Student: The target is a PAS domain-containing protein from Dietzia timorensis: MPMVVFNHQGVIIDVNDAFADVLGRLRGDLLGIPGRDLGFVNVESKLDDALLWLFAGVTESLSVCCQLTSGEGLPVWTEMHMSVSIGRDHSEVLAIVQDRTDEMWDSGSSRDFGS

The starting design is an antibody Fv: VH: QVQLQESGPGLVKPSETLSLTCTVSGGIGPLLSLNWGWIRQPPGKGLEWIGSIDSSGSTNYNPSLKSRVTISVDTSKNQFSLKMNSMTAADTAVYYCARLFRYFDDDDDDDDDFIFIYWGQGTLVTVSS VL: QSALTQPPSVSGAPGQRVAISCTGSSANIGVGNNVHWYQQLPRTAPKLLIYGSKKRVSGVPDRFSGSQSGTSASLVITGLQPEDEADYFCQSYDNSLGAYVFGTGTKVTVL

Co-folded model of the target and the binder:
Amino acid sequence: MPMVVFNHQGVIIDVNDAFADVLGRLRGDLLGIPGRDLGFVNVESKLDDALLWLFAGVTESLSVCCQLTSGEGLPVWTEMHMSVSIGRDHSEVLAIVQDRTDEMWDSGSSRDFGS
Amino acid sequence: QVQLQESGPGLVKPSETLSLTCTVSGGIGPLLSLNWGWIRQPPGKGLEWIGSIDSSGSTNYNPSLKSRVTISVDTSKNQFSLKMNSMTAADTAVYYCARLFRYFDDDDDDDDDFIFIYWGQGTLVTVSS
Amino acid sequence: QSALTQPPSVSGAPGQRVAISCTGSSANIGVGNNVHWYQQLPRTAPKLLIYGSKKRVSGVPDRFSGSQSGTSASLVITGLQPEDEADYFCQSYDNSLGAYVFGTGTKVTVL
Repeated sequence: MPMVVFNHQGVIIDVNDAFADVLGRLRGDLLGIPGRDLGFVNVESKLDDALLWLFAGVTESLSVCCQLTSGEGLPVWTEMHMSVSIGRDHSEVLAIVQDRTDEMWDSGSSRDFGS
Repeated sequence: QVQLQESGPGLVKPSETLSLTCTVSGGIGPLLSLNWGWIRQPPGKGLEWIGSIDSSGSTNYNPSLKSRVTISVDTSKNQFSLKMNSMTAADTAVYYCARLFRYFDDDDDDDDDFIFIYWGQGTLVTVSS
Repeated sequence: QSALTQPPSVSGAPGQRVAISCTGSSANIGVGNNVHWYQQLPRTAPKLLIYGSKKRVSGVPDRFSGSQSGTSASLVITGLQPEDEADYFCQSYDNSLGAYVFGTGTKVTVL
């Protein structure tokens, strides 16, 4: 189950191997970067808004759809289920990530028919 | 804990320019890509949105004030500013800075639907000779 | 002229129900724009209370509820408590003005 943890500054402080595999990126390259740096180029991401919403204490959980960037520079369509948790000194956000890329391809096309 | 604090003069003479600065603290550095705004409240009265600025420097102003308002961001600091020209006694108010958050719903993404979550303490500006 | 009008004051005894109307127009509430509610305690900045017309901010008691219908919205406080004495403001977006608009404000008094 792909998971990532953000601190109250929106910086990635933990990821599991499943999340790293979803993006095809090394865990060490993901740690310490802002979550907005995961966003796909030229596509507005709601991830920053969602993190700020949660850290502002408006709600304790929410779900957003985000288009992220793989290690090869390709889009990865994700649904993030995010919740506030109590960290060491500050609140943290845990996100459980679902890869929706195949569903985006299947929704409007006959993928394997013409090939 | 995000905190906003207004600073600037508490007294402005008629026809002069008001200049206020909002300082943001509390550790949301990488997330300062959201909209910032100014709201005012005349003593004993309601709230009036003055304007906002996003991280790209794009501004949006209340049409009733647009001709005399400028909002800017200090790119080297977590600060943004309000300038308002041609002050009159009618501009006497408490001035708040605020952080605007885009309201979103799983079913409805309205880009114009912002709410004001973080507010400064407010600073009274009196316009008097 | 405010685009959103509220009664200047409402009052109730502890434990009673009070309701605050926010009357707009077809350019704001009537086009389906959300209504947000703020509580302002004396000598403090406003604080978000209800968002998306009916959703409570985390930690807000369930005696506060919001609704929206037609060109109007309503904030209801059931089981009124002394600490609820404050000013309350609605807020929406007005498509015609291109501006965020706040209601005229309502003072709630606990008797």

How does it sit on the target?

Tutor: Every structure and binding outcome we discuss is a computational prediction, not a measurement. Numbering is sequential along each chain; binder residues carry VH or VL, and all others are the target's.

The Fv centres on a target helix. In CDR-H3, VH F101, Y103, F104 and I115 surround target W53, while VH L34, R99 and F101 cover target L52. VH Y118 meets A56, and VH I117 and VL Y51 rest against V58 in the following loop, whose backbone hydrogen-bonds to that of VL S58. Salt bridges join VH R102 to D49 and VH D109 to K46.

Student: What happens with VH F101W/R102W/D109E?

Tutor: The modelled interface deteriorates sharply. No reliable pose emerges, so the new contacts are unknown. Bulkier rings may crowd the helix, and tryptophan cannot replace arginine's salt bridge to D49, but the changes cannot be separated.

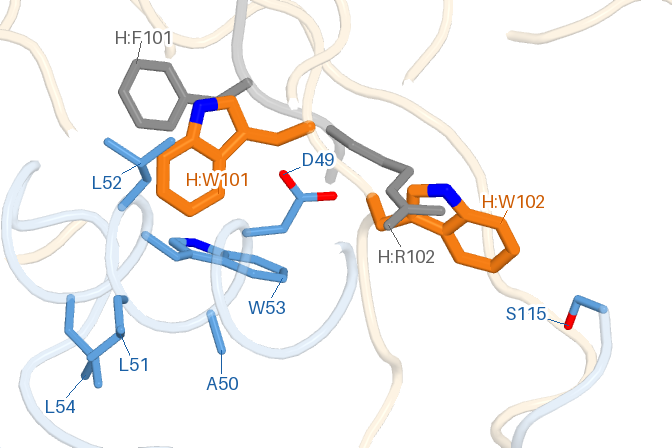
VH F101W/R102W near target D49, L52 and W53, with old side chains gray, new ones orange and target residues blue. Each close-up shows one of several predicted models, with close polar atoms joined by dashes; the discussion ignores those that don't recur across predictions.

Student: And VH R102S/I115P/I117V with VL Y51G?

Tutor: Again the modelled interface deteriorates greatly, with no dependable pose. The original side chains supply the D49 salt bridge and cover W53 and V58, so this mutant plausibly strips away too much at once. The start remains the running best.

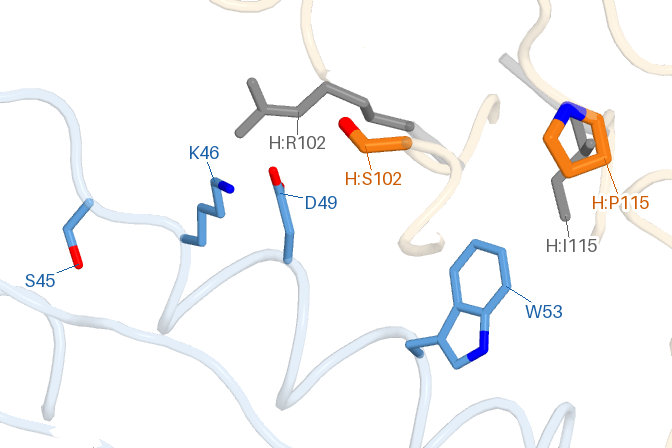
VH R102S/I115P laid onto the earlier design's pose, near target K46, D49 and W53.

Student: What about VH L31S/D106S?

Tutor: The modelled interface improves, and both changes are carried forward. The contacts do not explain why: before and after, VH position 31 in CDR-H1 only grazes R36, and VH position 106 in CDR-H3 is similarly peripheral.

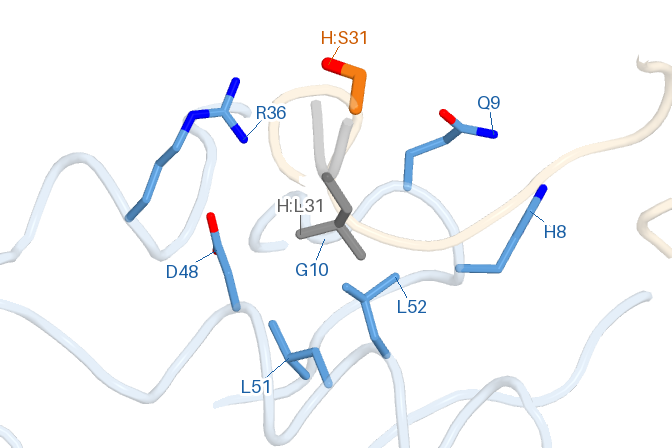
VH L31S near target Q9, G10 and R36.

Student: How does VH L32F/W36E/F101L with VL V57R fare?

Tutor: It improves the modelled interface and becomes the running best. Where VH L32 leans on R36, the phenylalanine lies against Q9, G10, D48, L51 and L52, spanning a loop and the helix. VH L101 keeps L52 and W53 but gives up A56. VL position 57 still touches V58, and VH position 36 makes no lasting target contact either way. The ring's broad packing is a tempting explanation, though four changes arrive together.

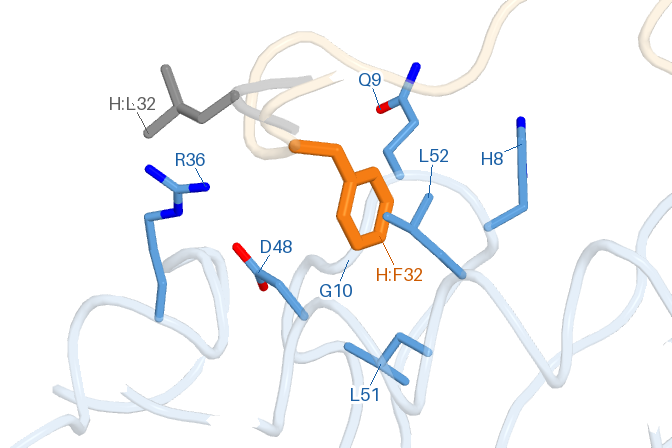
VH L32F with target Q9, G10, D48, L51 and L52.

Student: What does VH F32Y/S106D do?

Tutor: The modelled interface is about level with the running best, which stays. Tyrosine loses the phenylalanine's contacts, but VH I28 picks up G10 and L51, perhaps compensating. VH position 106 only brushes K46 with either side chain.

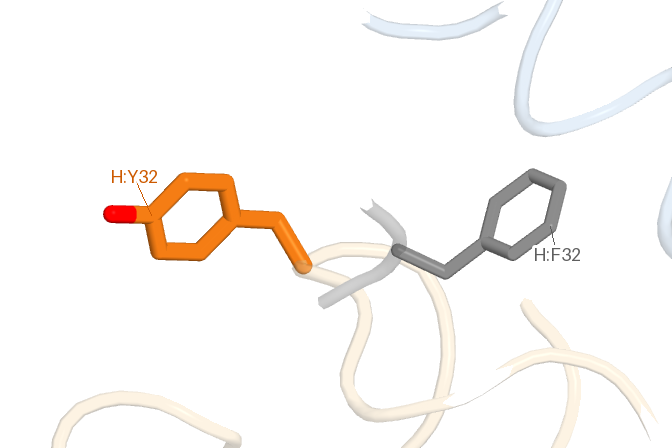
VH F32Y, with the old binder laid onto the new pose.

Student: And VH L101W/Y118F?

Tutor: Here the modelled interface deteriorates markedly. Tryptophan retains L52 and W53 and adds A56, which VH F118 also still meets. Yet CDR-H1 loosens: VH S31 loses P34 and R36, and VH F32 loses Q9. The large indole may displace the neighbouring loop.

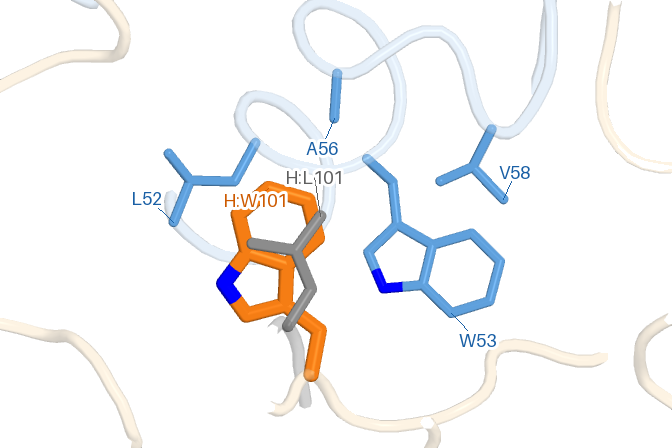
VH L101W beside target L52, W53 and A56.

Student: What comes of VH G29S/S33Y/F104S/D107Y?

Tutor: The modelled interface deteriorates. VH F104 lies across D49, A50, W53 and L62, and serine holds none of them. VH S29 gains Q9, while both tyrosines merely skim the target. Losing the ring's hydrophobic cover may contribute, but this mutant does not isolate it.

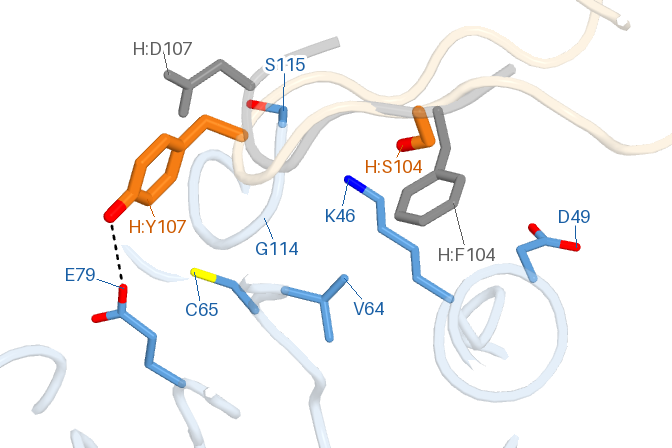
VH F104S/D107Y near target K46, D49, V64 and C65.

Student: How about VH L101W/S106T?

Tutor: The modelled interface deteriorates steeply. Tryptophan trades W53 for A56, and VH S31 loses P34. Threonine gives up only a faint touch on K46, so suspicion falls on the tryptophan's bulk.

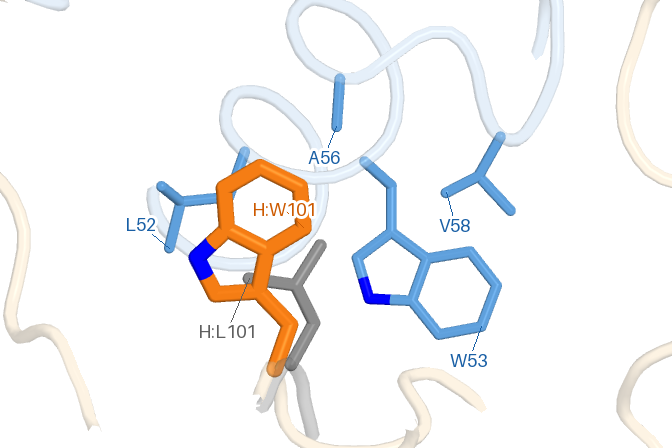
VH L101W with target L52, W53, A56 and V58.

Student: What about VH S31W/L101I with VL S58N?

Tutor: The modelled interface is essentially unchanged, so none is kept. VH W31 spreads over Q9, V11, P34 and R36 but loses serine's hydrogen bond to Q9. Isoleucine covers L52 and W53 as leucine does. VL N58 keeps the backbone bond to V58, though not the hydrogen bond to E60. Wider contact need not mean a better design.

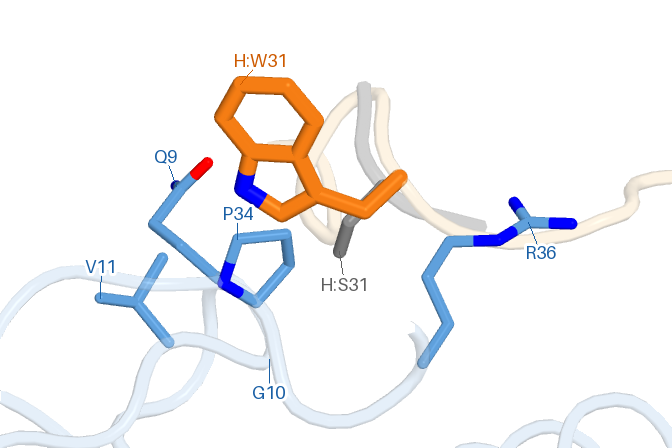
VH S31W near target Q9, V11, P34 and R36.

Student: And VH R102G/Y118W with VL S58E?

Tutor: With these, the modelled interface deteriorates. Glycine removes the salt bridge to D49, and VL E58 puts a negative charge beside E60, where serine offers a hydrogen bond. VH W118 still meets A56. Both charge changes plausibly suit these acidic residues poorly.

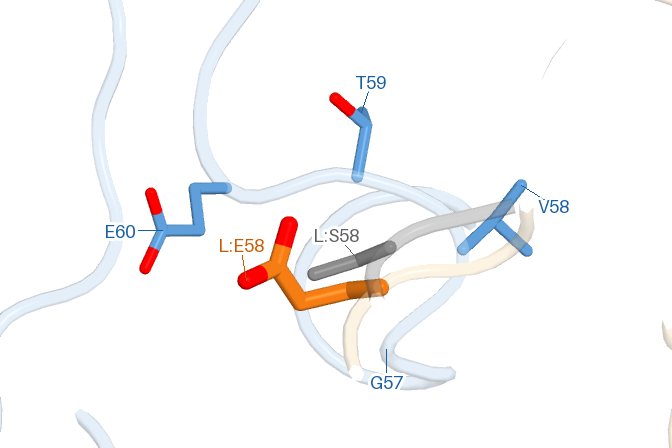
VL S58E beside target V58, T59 and E60.

Student: What is the result of VH S31G/L101Y/D105N?

Tutor: The modelled interface holds steady, and the running best stands. Tyrosine covers L52 and W53 and adds A56, so a single ring seems to fit. VH G31 keeps only its backbone bond to R36, and VH N105 loses the aspartate's backbone bond to K46.

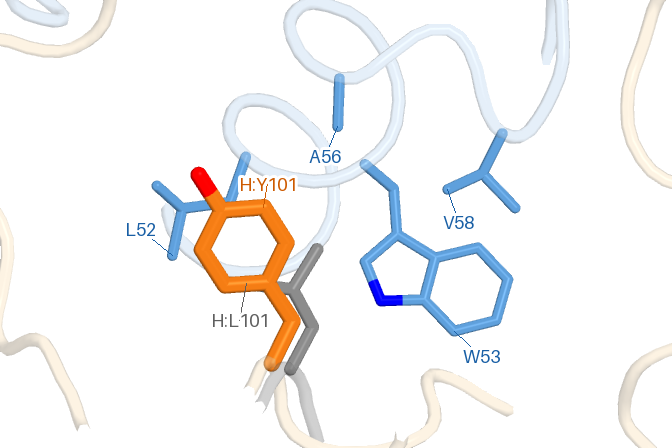
VH L101Y beside target L52, W53 and A56.

Student: How does VH F32V/L101W turn out?

Tutor: The modelled interface deteriorates severely. Valine loses all the phenylalanine's packing, and VH S31 lets go of P34 and R36, although tryptophan still touches L52 and W53. Either change could matter, but every mutant so far with VH W101 fares much worse.

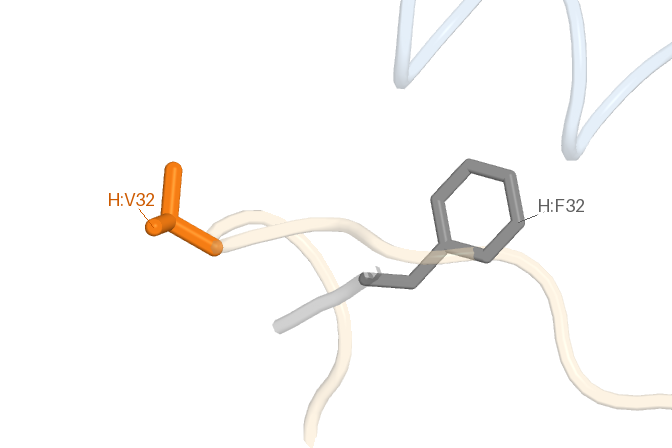
VH F32V, with the old binder laid onto the new pose.

Student: And VH F32E with VL Y51F/R56S?

Tutor: The modelled interface comes out about even, and nothing is carried forward. The pose shifts: glutamate makes no stable contact, VL F51 keeps V58 but loses W53, and the VH R102 bridge to D49 breaks. VL position 56 stays marginal. VH I28 moves onto G10, D48 and L51, again possibly standing in for the ring.

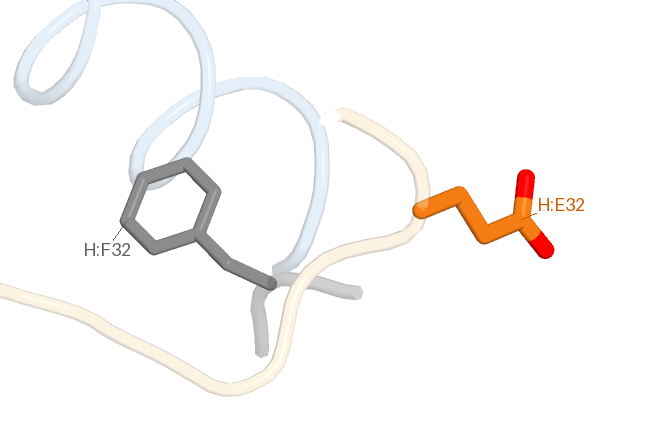
VH F32E, with the old binder laid onto the new pose.

Student: What happens with VH I28P/D107Y/I115V?

Tutor: The modelled interface improves, making this the running best. Proline keeps the contact with L52, valine keeps W53 but releases V58, and VH position 107 still has no steady partner. Elsewhere, VH R102 gains packing against D49, and VH I117 against W53. Proline might stiffen CDR-H1, and the smaller valine might let its neighbours settle, but neither is tested alone.

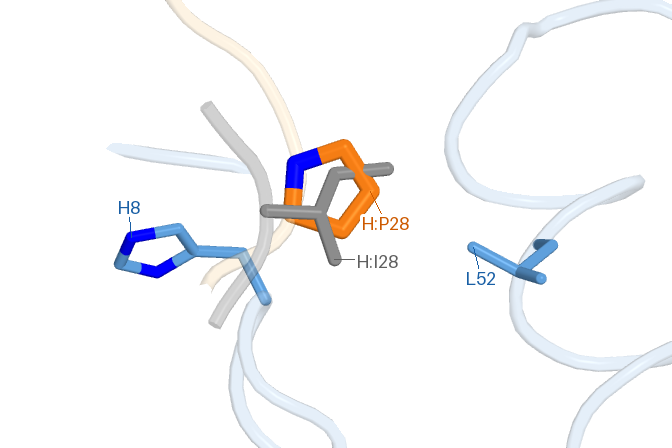
VH I28P near target H8 and L52.

Student: What about VH G29S/S33K/F104S?

Tutor: There is little difference in the modelled interface, so the running best stays. VH S29 gains Q9 and VH K33 brushes L52, while VH S104 gives up the ring's whole patch, including W53, L62 and V64. The contacts do not explain why that costs so little; the ring is evidently dispensable in this combination.

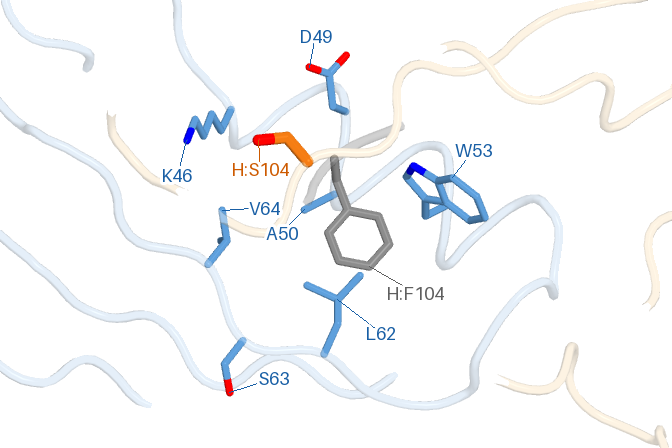
VH F104S near target D49, W53, L62 and V64.

Student: And VH Y103P/F104K/D110L/Y118F?

Tutor: The modelled interface deteriorates substantially. VH P103 still meets W53, VH F118 keeps A56, and VH L110 loses only a glancing touch on K46. Lysine lies against D49, W53 and L62, bringing charge to a largely hydrophobic patch, while proline may distort the loop. Packing of VH R102 on D49 and VH I117 on W53 disappears. No single change can be blamed.

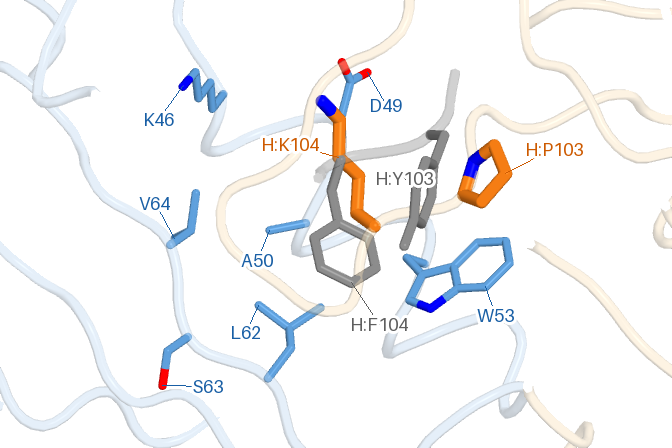
VH Y103P/F104K near target D49, W53 and L62.

Student: Which design is best overall?

Tutor: The one carrying VH I28P/L31S/L32F/W36E/F101L/D106S/D107Y/I115V and VL V57R. Its modelled interface improves greatly on the start and is confidently predicted.

Its sequence is: VH: QVQLQESGPGLVKPSETLSLTCTVSGGPGPSFSLNEGWIRQPPGKGLEWIGSIDSSGSTNYNPSLKSRVTISVDTSKNQFSLKMNSMTAADTAVYYCARLLRYFDSYDDDDDDFVFIYWGQGTLVTVSS VL: QSALTQPPSVSGAPGQRVAISCTGSSANIGVGNNVHWYQQLPRTAPKLLIYGSKKRRSGVPDRFSGSQSGTSASLVITGLQPEDEADYFCQSYDNSLGAYVFGTGTKVTVL

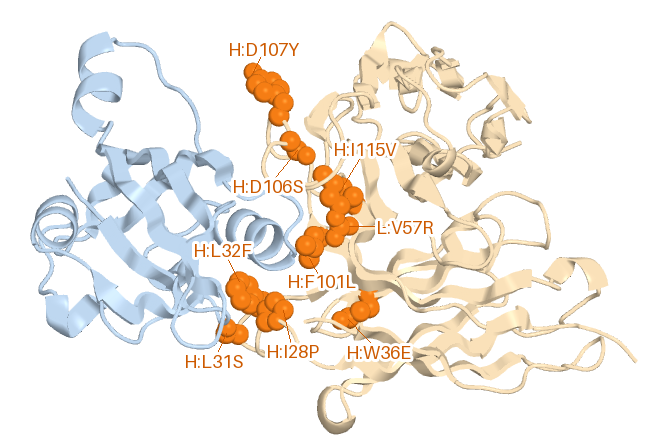
The whole final complex, with the target pale blue, the binder pale orange and side chains that differ from the start as orange spheres.

Student: So what does this target want from a binder?

Tutor: The predictions favor hydrophobic cover over L52, W53 and V58. VH P28, F32 and L34 meet target L52; VH Y103, F104, V115 and I117 surround target W53; and VL L48, Y51 and R57 lie against target V58. VH position 101 spans L52 and W53 and suits leucine, with isoleucine or tyrosine apparently tolerated. Phenylalanine packs most broadly at VH positions 32 and 104, although some combinations manage without it.

Around that core, they favor partners for the acidic residues: VH R102 bridging to E44 and D49, and an uncharged residue at VL position 58, near E60, whose backbone bonds to V58.

Above all, they argue against tryptophan at VH position 101. More tentatively, since these changes never come alone, they disfavor replacing VH R102 or VH Y118, putting an acid beside E60, and pairing proline at VH position 103 with lysine at VH position 104.